Nanobody replacements against a Pseudomonadota adenine-specific DNA methyltransferase

The target is the transcriptional activator, adenine-specific DNA methyltransferase from Pseudomonadota, or possibly one domain of it.

Target sequence: MTAPILQHFIAQRPAGGFDMIMADPPWSFENWSQAGEAKNAKAQYACTSLNWIKDLPVSALAADNAVLWLWATNPMLREAIDVMDSWGFAFKTAGHWVKRTRHGKLAFGTGYILRSAGEPFLIGTRGAPRCARTVRSVVDGPIREHSRKPDEAFVAAEALLPHARRIELFSRQSRPGWESWGDEAGKFDPIDPKEAV

Starting nanobody sequence: QVQLQESGGGLVQAGGSLRLSCAASGNISSFNILGWYRQAPGKEREFVAGIFFGDTKYADSVKGRFTISRDNAKNTVYLQMNSLKPEDTAVYYCAAGRWYDDEIYWGQGTQVTVSS

Computed backbone of the complex, before any changes:
Amino acid sequence: MTAPILQHFIAQRPAGGFDMIMADPPWSFENWSQAGEAKNAKAQYACTSLNWIKDLPVSALAADNAVLWLWATNPMLREAIDVMDSWGFAFKTAGHWVKRTRHGKLAFGTGYILRSAGEPFLIGTRGAPRCARTVRSVVDGPIREHSRKPDEAFVAAEALLPHARRIELFSRQSRPGWESWGDEAGKFDPIDPKEAV
Amino acid sequence: QVQLQESGGGLVQAGGSLRLSCAASGNISSFNILGWYRQAPGKEREFVAGIFFGDTKYADSVKGRFTISRDNAKNTVYLQMNSLKPEDTAVYYCAAGRWYDDEIYWGQGTQVTVSS
Repeated sequence: MTAPILQHFIAQRPAGGFDMIMADPPWSFENWSQAGEAKNAKAQYACTSLNWIKDLPVSALAADNAVLWLWATNPMLREAIDVMDSWGFAFKTAGHWVKRTRHGKLAFGTGYILRSAGEPFLIGTRGAPRCARTVRSVVDGPIREHSRKPDEAFVAAEALLPHARRIELFSRQSRPGWESWGDEAGKFDPIDPKEAV
Repeated sequence: QVQLQESGGGLVQAGGSLRLSCAASGNISSFNILGWYRQAPGKEREFVAGIFFGDTKYADSVKGRFTISRDNAKNTVYLQMNSLKPEDTAVYYCAAGRWYDDEIYWGQGTQVTVSS
């Protein structure tokens, strides 16, 4: 049930809605393959998590003319486009975060086929937002702890729509000029039945 | 590394109630995705109820009868099961994850048996 989140989004939305929405949904369970009961359990967890992401009422946050900046993972690109559609945004283009180590070198991460050196993001639109034509499709910035996204991505999003009303979904920190959602565990937890009476 | 342990299962007559608990060895407040799943003999494990970033979702078969909740101070997730039916008979597992982490933690399960 997403009714409490919808009510929160309506209350949080400025008049006319947000022009820029940046989101980093949980994709972390997409590559599990194991036989038998472990595969079934992981598949059910992944399916229910993805369905919950798709059901989020993100369209209620958006202005009539808005940009969605959706972080993704390469294995989940198809699902991320489906999520974007469910949120009411049409996919337009993609970019990539080129990850840098503390020494400025290209990251050399994990991967079964290719060693990870970056993360994709997808750009979708609603209506006809007027974007600055100065922002490149590459964000070059350092790796941060706990899978946090680089400040350079927020700078790029701000440059893309300089006068935007902005929100970050699945936020890890507050930022000047950005509303945030998802930075407090338990905020939307149901009341314990004993306490509800 | 986190360990999950379910408790509160048992035998109950149809129409009765049970409250399952899932105790975590680590700080549960950092988990954004919490859930209960169940598995009857010979069947696939299926979703029962979950908390996703504070939002609750329920399988259609349990809506209105089951309630999921969490208590961060006690490091515990609960499943209140009311109006139990024989078809609710299964091993119940709790699961926990963080949105920035690709690890899922599962409990060992607790048996719930509903007699007609």

All structures and binding changes here are computed predictions, not experimental observations.

Round 1 tries S29→G + G54→P, which is predicted to weaken affinity greatly. Binder S29 in CDR1 and G54 in CDR2 only graze target A185 and F188, respectively, yet the variant has no reliable placement. Such light contacts do not explain the loss. Proline may forbid a backbone shape that glycine allows, but neither replacement is tested alone. The starting design remains the baseline.

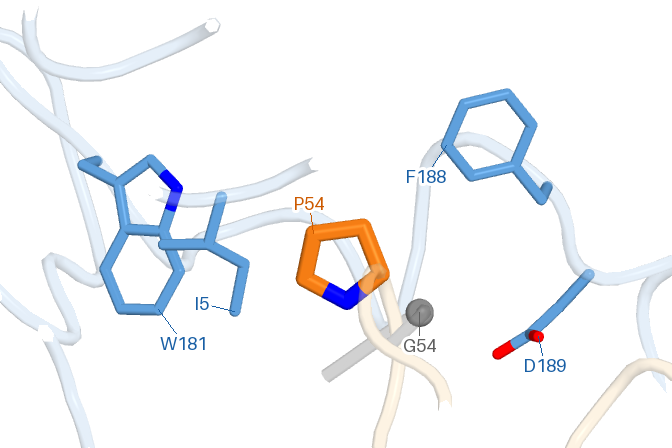
G54→P with target I5, W181, F188 and D189, showing the old side chain in gray, the new one in orange and target residues in blue. Each close-up shows one of several predicted models, with close polar atoms joined by dashes; the description keeps to bonds found in a majority of the models.

In round 2, if F52→Y is made in CDR2, binding is predicted to be better. The phenylalanine rests against target T48 and W52. Tyrosine keeps both contacts, reaches target S49 and hydrogen bonds to T48. Its hydroxyl appears to suit this partly polar patch, although binder D55 leaves target T2 and binder I104 leaves target W32. This becomes the baseline.

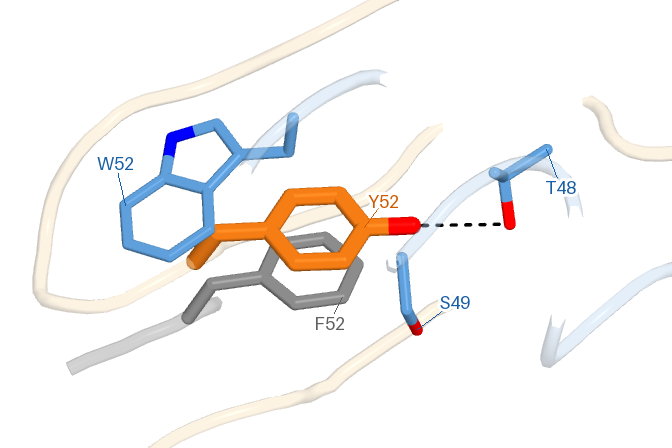
F52→Y with target T48, S49 and W52.

In round 3, I33→L + Y52→D + A96→G is modelled as a strongly affinity-reducing change. In the baseline, binder I33 in CDR1 lies against target P26 and Y45, and A96 in CDR3 brushes that same tyrosine. The variant cannot be placed with confidence. Putting a small, charged aspartate beside target W52 plausibly costs aromatic packing, though the other replacements may contribute.

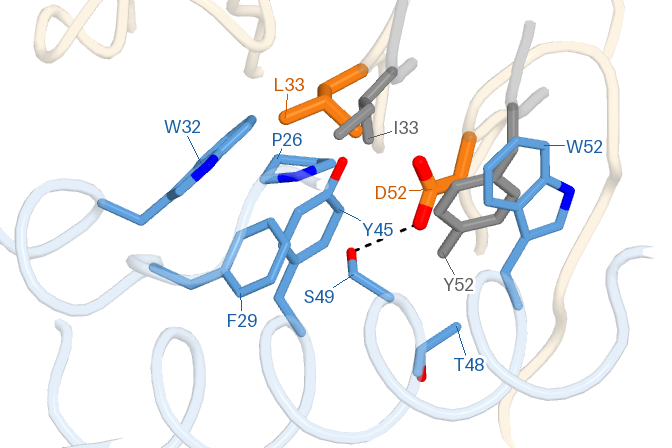
Y52→D + I33→L with target P26, Y45, T48 and W52.

Following I33→L + D55→N in round 4, the complex is predicted to be far less stable. Binder D55 in CDR2 normally touches target I5 and hydrogen bonds to target W52, but no dependable binding mode emerges here. Either the lost charge or the altered branching at position 33 could be responsible.

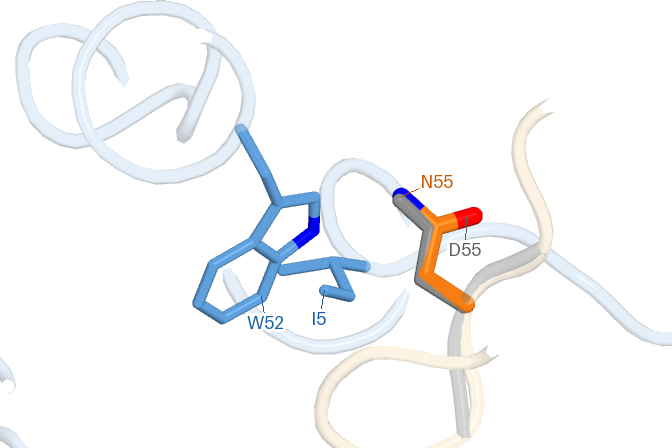
D55→N laid onto the baseline pose, with target I5 and W52.

Round 5 tries Y52→P + Y100→F, which sharply weakens predicted affinity. Proline still touches target W52 but gives up T48 and S49. In CDR3, F100 keeps target R172 and adds H146. The binder shifts, and its framework Y37 loses both a hydrogen bond to target T48 and contact with Q44. New packing elsewhere apparently cannot compensate.

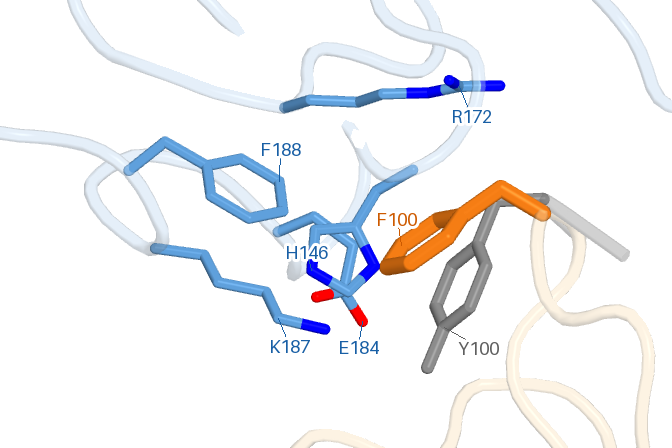
Y100→F with target H146, R172 and E184.

In round 6, if I33→L + Y52→F is made, binding is expected to be much poorer. No reliable pose remains to preserve the contact between position 33 and target P26 and Y45. Because F52 is a reversion, this is simply the starting design with L33, which points to leucine as the problem. It is about as hydrophobic as isoleucine, so shape is the likely cause.

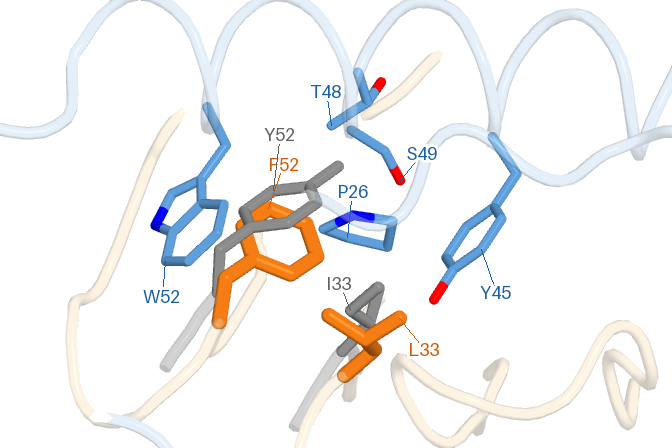
Y52→F + I33→L with target P26, Y45, T48 and W52.

In round 7, F53→W + D55→E + Y100→N is computed to be an affinity-reducing change. In CDR2, tryptophan meets the same target residues as phenylalanine: W52, F170 and W181. The longer E55 hydrogen bonds to the backbone of target I5 instead of to W52. Binder N100 trades target R172 for E184, and binder D102 loses target S28. These exchanges seem unfavorable, but none is isolated.

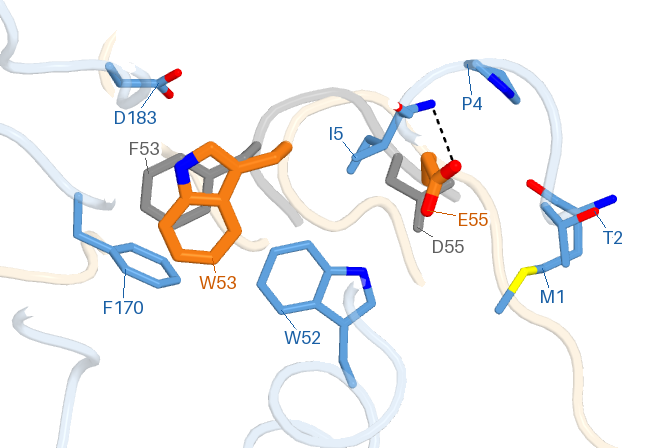
F53→W + D55→E with target P4, I5, W52 and F170.

Following I104→Y in round 8, the modelled complex is far less stable. This CDR3 isoleucine sits against target K42 and Y45, whereas the tyrosine variant finds no convincing fit. The larger ring probably crowds a space suited to a compact aliphatic side chain.

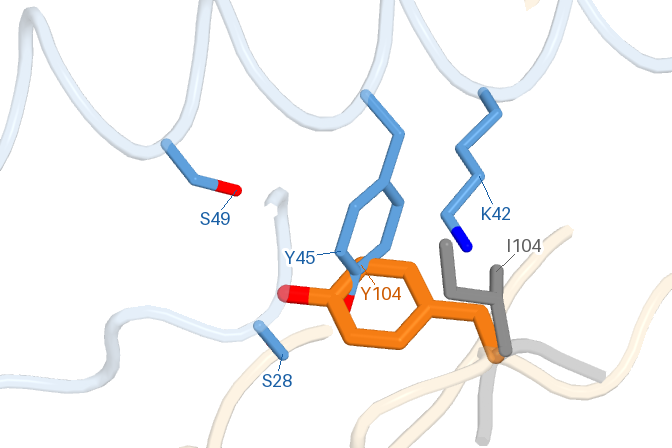
I104→Y laid onto the baseline pose, with target S28, K42, Y45 and S49.

Round 9 tries F53→H + D55→A + G97→N, which is predicted to weaken affinity greatly. The variant's placement is uncertain, leaving several possible causes. Histidine is more polar than the phenylalanine facing target W52, F170 and W181. Alanine cannot make the aspartate's hydrogen bond, and asparagine adds bulk where CDR3 G97 skims target Y45.

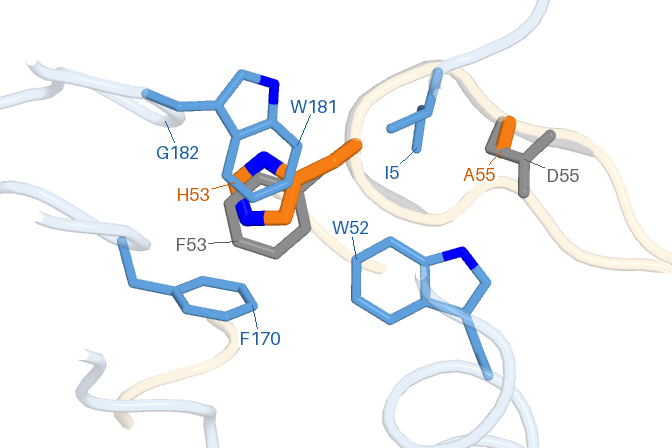
F53→H + D55→A laid onto the baseline pose, with target I5, W52, F170 and W181.

In round 10, if S30→R + I33→M + W99→A is made, binding is predicted to be better. Position 30 in CDR1 has no lasting target contact before or after. Position 33 moves its packing from target P26 and Y45 to S49. In CDR3, A99 keeps target P26 but drops the tryptophan's contacts with F170, R172 and E184. The binder shifts, and its Y100 leaves target R172 to meet P25 and hydrogen bond to the D24 backbone. Removing the bulky ring may let the loop settle differently, and flexible methionine may fit where leucine does not. All three replacements enter the baseline.

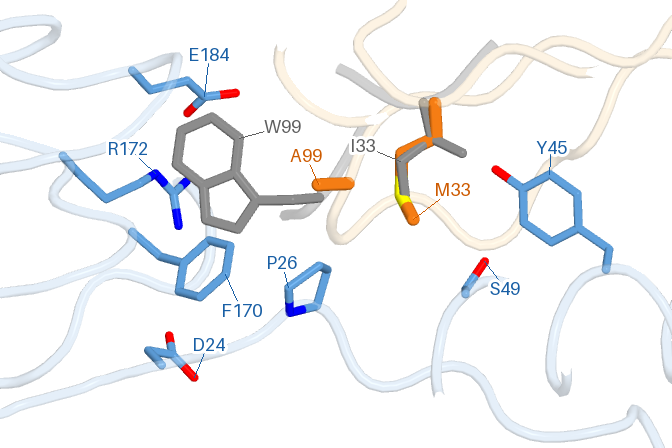
W99→A + I33→M with target P26, Y45, S49, F170 and R172.

In round 11, Y100→G is modelled as a strongly affinity-reducing change. The tyrosine lies against target P25 and P26 and hydrogen bonds to the D24 backbone, while glycine only brushes P26. Binder R98 also ends up near the similarly charged target R172. The large side chain seems to anchor CDR3, and glycine may also loosen the loop.

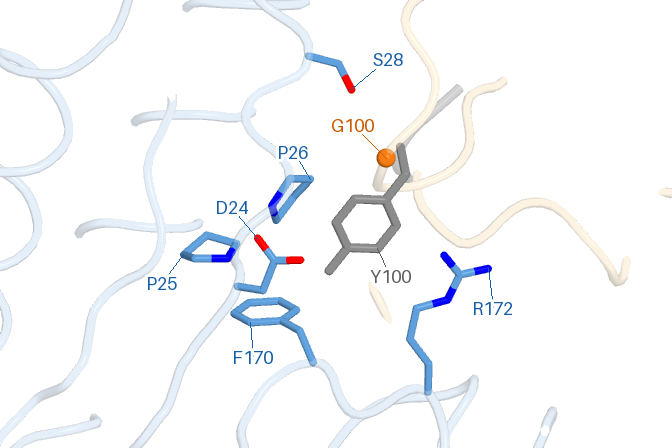
Y100→G with target D24, P25, P26 and R172.

Following I51→L + R98→G in round 12, the complex is predicted to be more stable. Position 51 in CDR2 goes from no consistent contact to grazing target D189. Binder R98 in CDR3 forms a salt bridge with target E184 but lies near positively charged K187. Glycine gives up both and hydrogen bonds through its backbone to target S28. As the pose moves, binder M33, F53 and D55 gain packing with target W52, P26 and T2, respectively, while binder N32 and K57 lose polar contacts. Relief of repulsion and a freer backbone may explain the gain. Both replacements join the baseline.

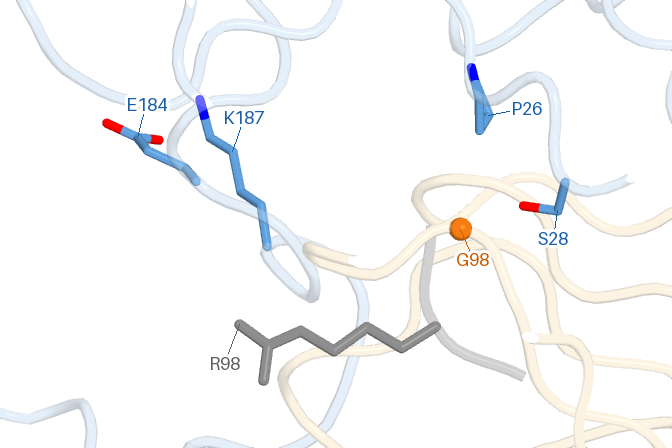
R98→G with target P26, S28, E184 and K187.

Round 13 tries K57→I in CDR2, which weakens predicted affinity. Both side chains touch target W52, so the cost appears indirect. Binder Y52 gains packing with target T48, but binder Y37 loses its hydrogen bond there, and binder M33 and I104 part from target W52 and S28, respectively.

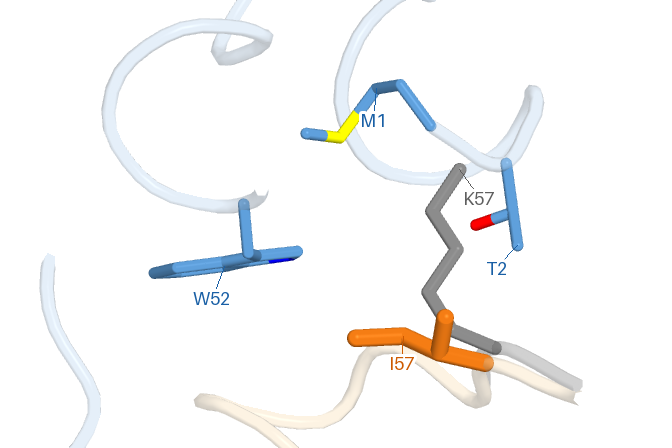
K57→I with target M1, T2 and W52.

In round 14, if S29→T + Y100→D + D102→E is made, binding is expected to be much poorer. Baseline Y100 now rests against target H146 and R172, with its backbone hydrogen bonded to S147, while binder S29 only grazes the target. The variant has no trustworthy pose. Aspartate removes the ring, and glutamate keeps a CDR3 negative charge that already lies near target E30, so either could contribute.

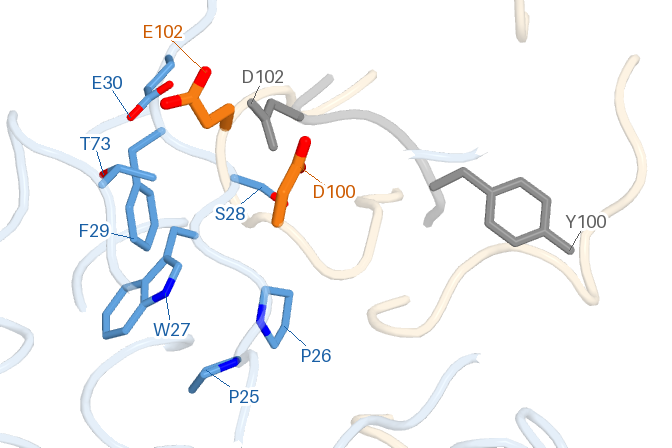
Y100→D + D102→E laid onto the baseline pose, with target P25, P26, S28 and E30.

In round 15, L51→F + Y100→W + D102→W is computed to be a strongly affinity-reducing change. It removes the like charge near target E30, yet no credible complex results. All three side chains grow, which may crowd CDR2 or disrupt the fit of CDR3 against target H146 and R172.

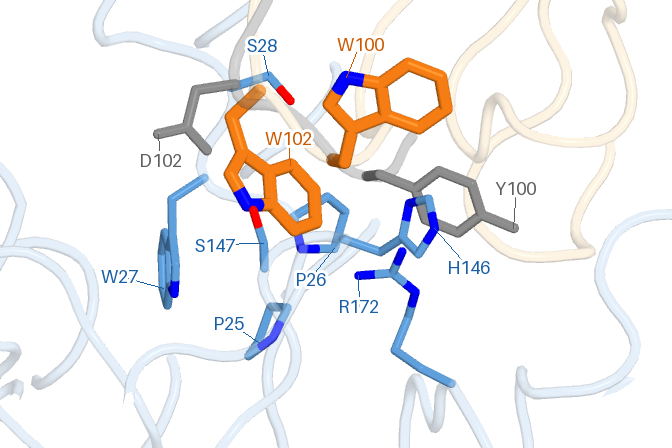
Y100→W + D102→W laid onto the baseline pose, with target S28, H146, S147 and R172.

Following L51→I + Y52→F + K57→N in round 16, the modelled complex is far less stable. Binder I51 has no consistent contact, and F52 keeps target W52 while adding T48. The shorter N57 only skims target T2 and W52, where lysine rests against the tryptophan. Hydrogen bonds from the binder M33 and G97 backbones to target Y45, and from binder Y37 to target T48, disappear. These losses probably outweigh a new bond between binder E44 and target N40.

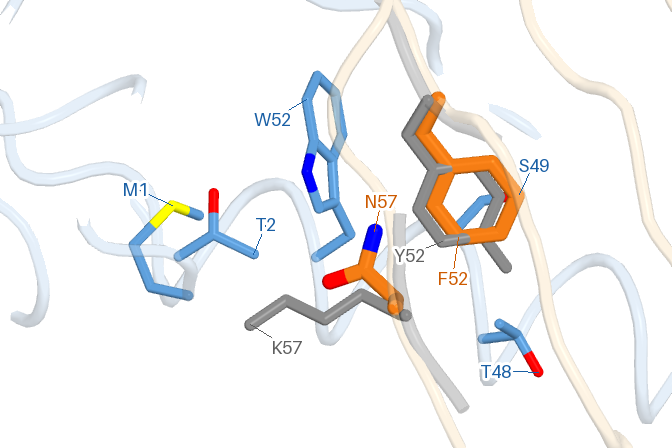
Y52→F + K57→N with target T2, T48, S49 and W52.

The best design is the round 12 baseline, carrying S30→R + I33→M + I51→L + F52→Y + R98→G + W99→A. It is predicted to bind far better than the start, through a confidently modelled interface.

Final sequence: QVQLQESGGGLVQAGGSLRLSCAASGNISRFNMLGWYRQAPGKEREFVAGLYFGDTKYADSVKGRFTISRDNAKNTVYLQMNSLKPEDTAVYYCAAGGAYDDEIYWGQGTQVTVSS

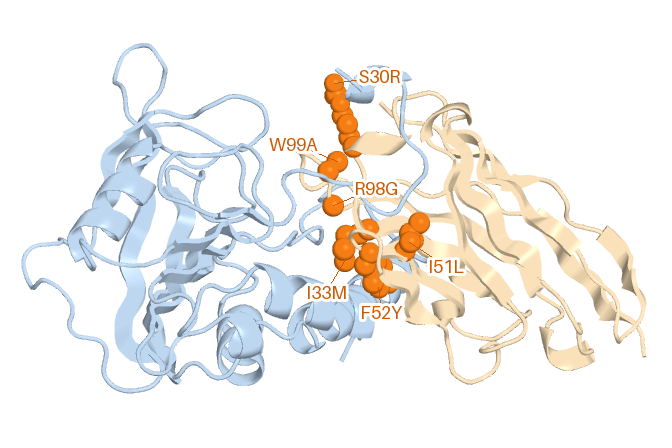
The final complex, with the target in pale blue, the binder in pale orange and side chains that differ from the start as orange spheres.

The predictions favor a binder that covers target Y45 with Y37, A95, I104 and W106, supported by backbone hydrogen bonds from M33 and G97. Every variant seen to lose the bond from binder Y37 to target T48 fares worse. Around target W52, the preferred CDR2 offers aromatic Y52 and F53, a short hydrogen-bonding D55 and a long K57, with F53 also reaching target F170 and W181. In CDR3, the predictions favor small residues at 98 and 99 beside a tyrosine at 100, although both small residues arrive with other replacements.

The clearest things to avoid in the binder are leucine at 33, isoleucine at 57, glycine at 100 and tyrosine at 104. Prolines in CDR2 and added tryptophans in CDR3 also look unfavorable, but are tested only in combination.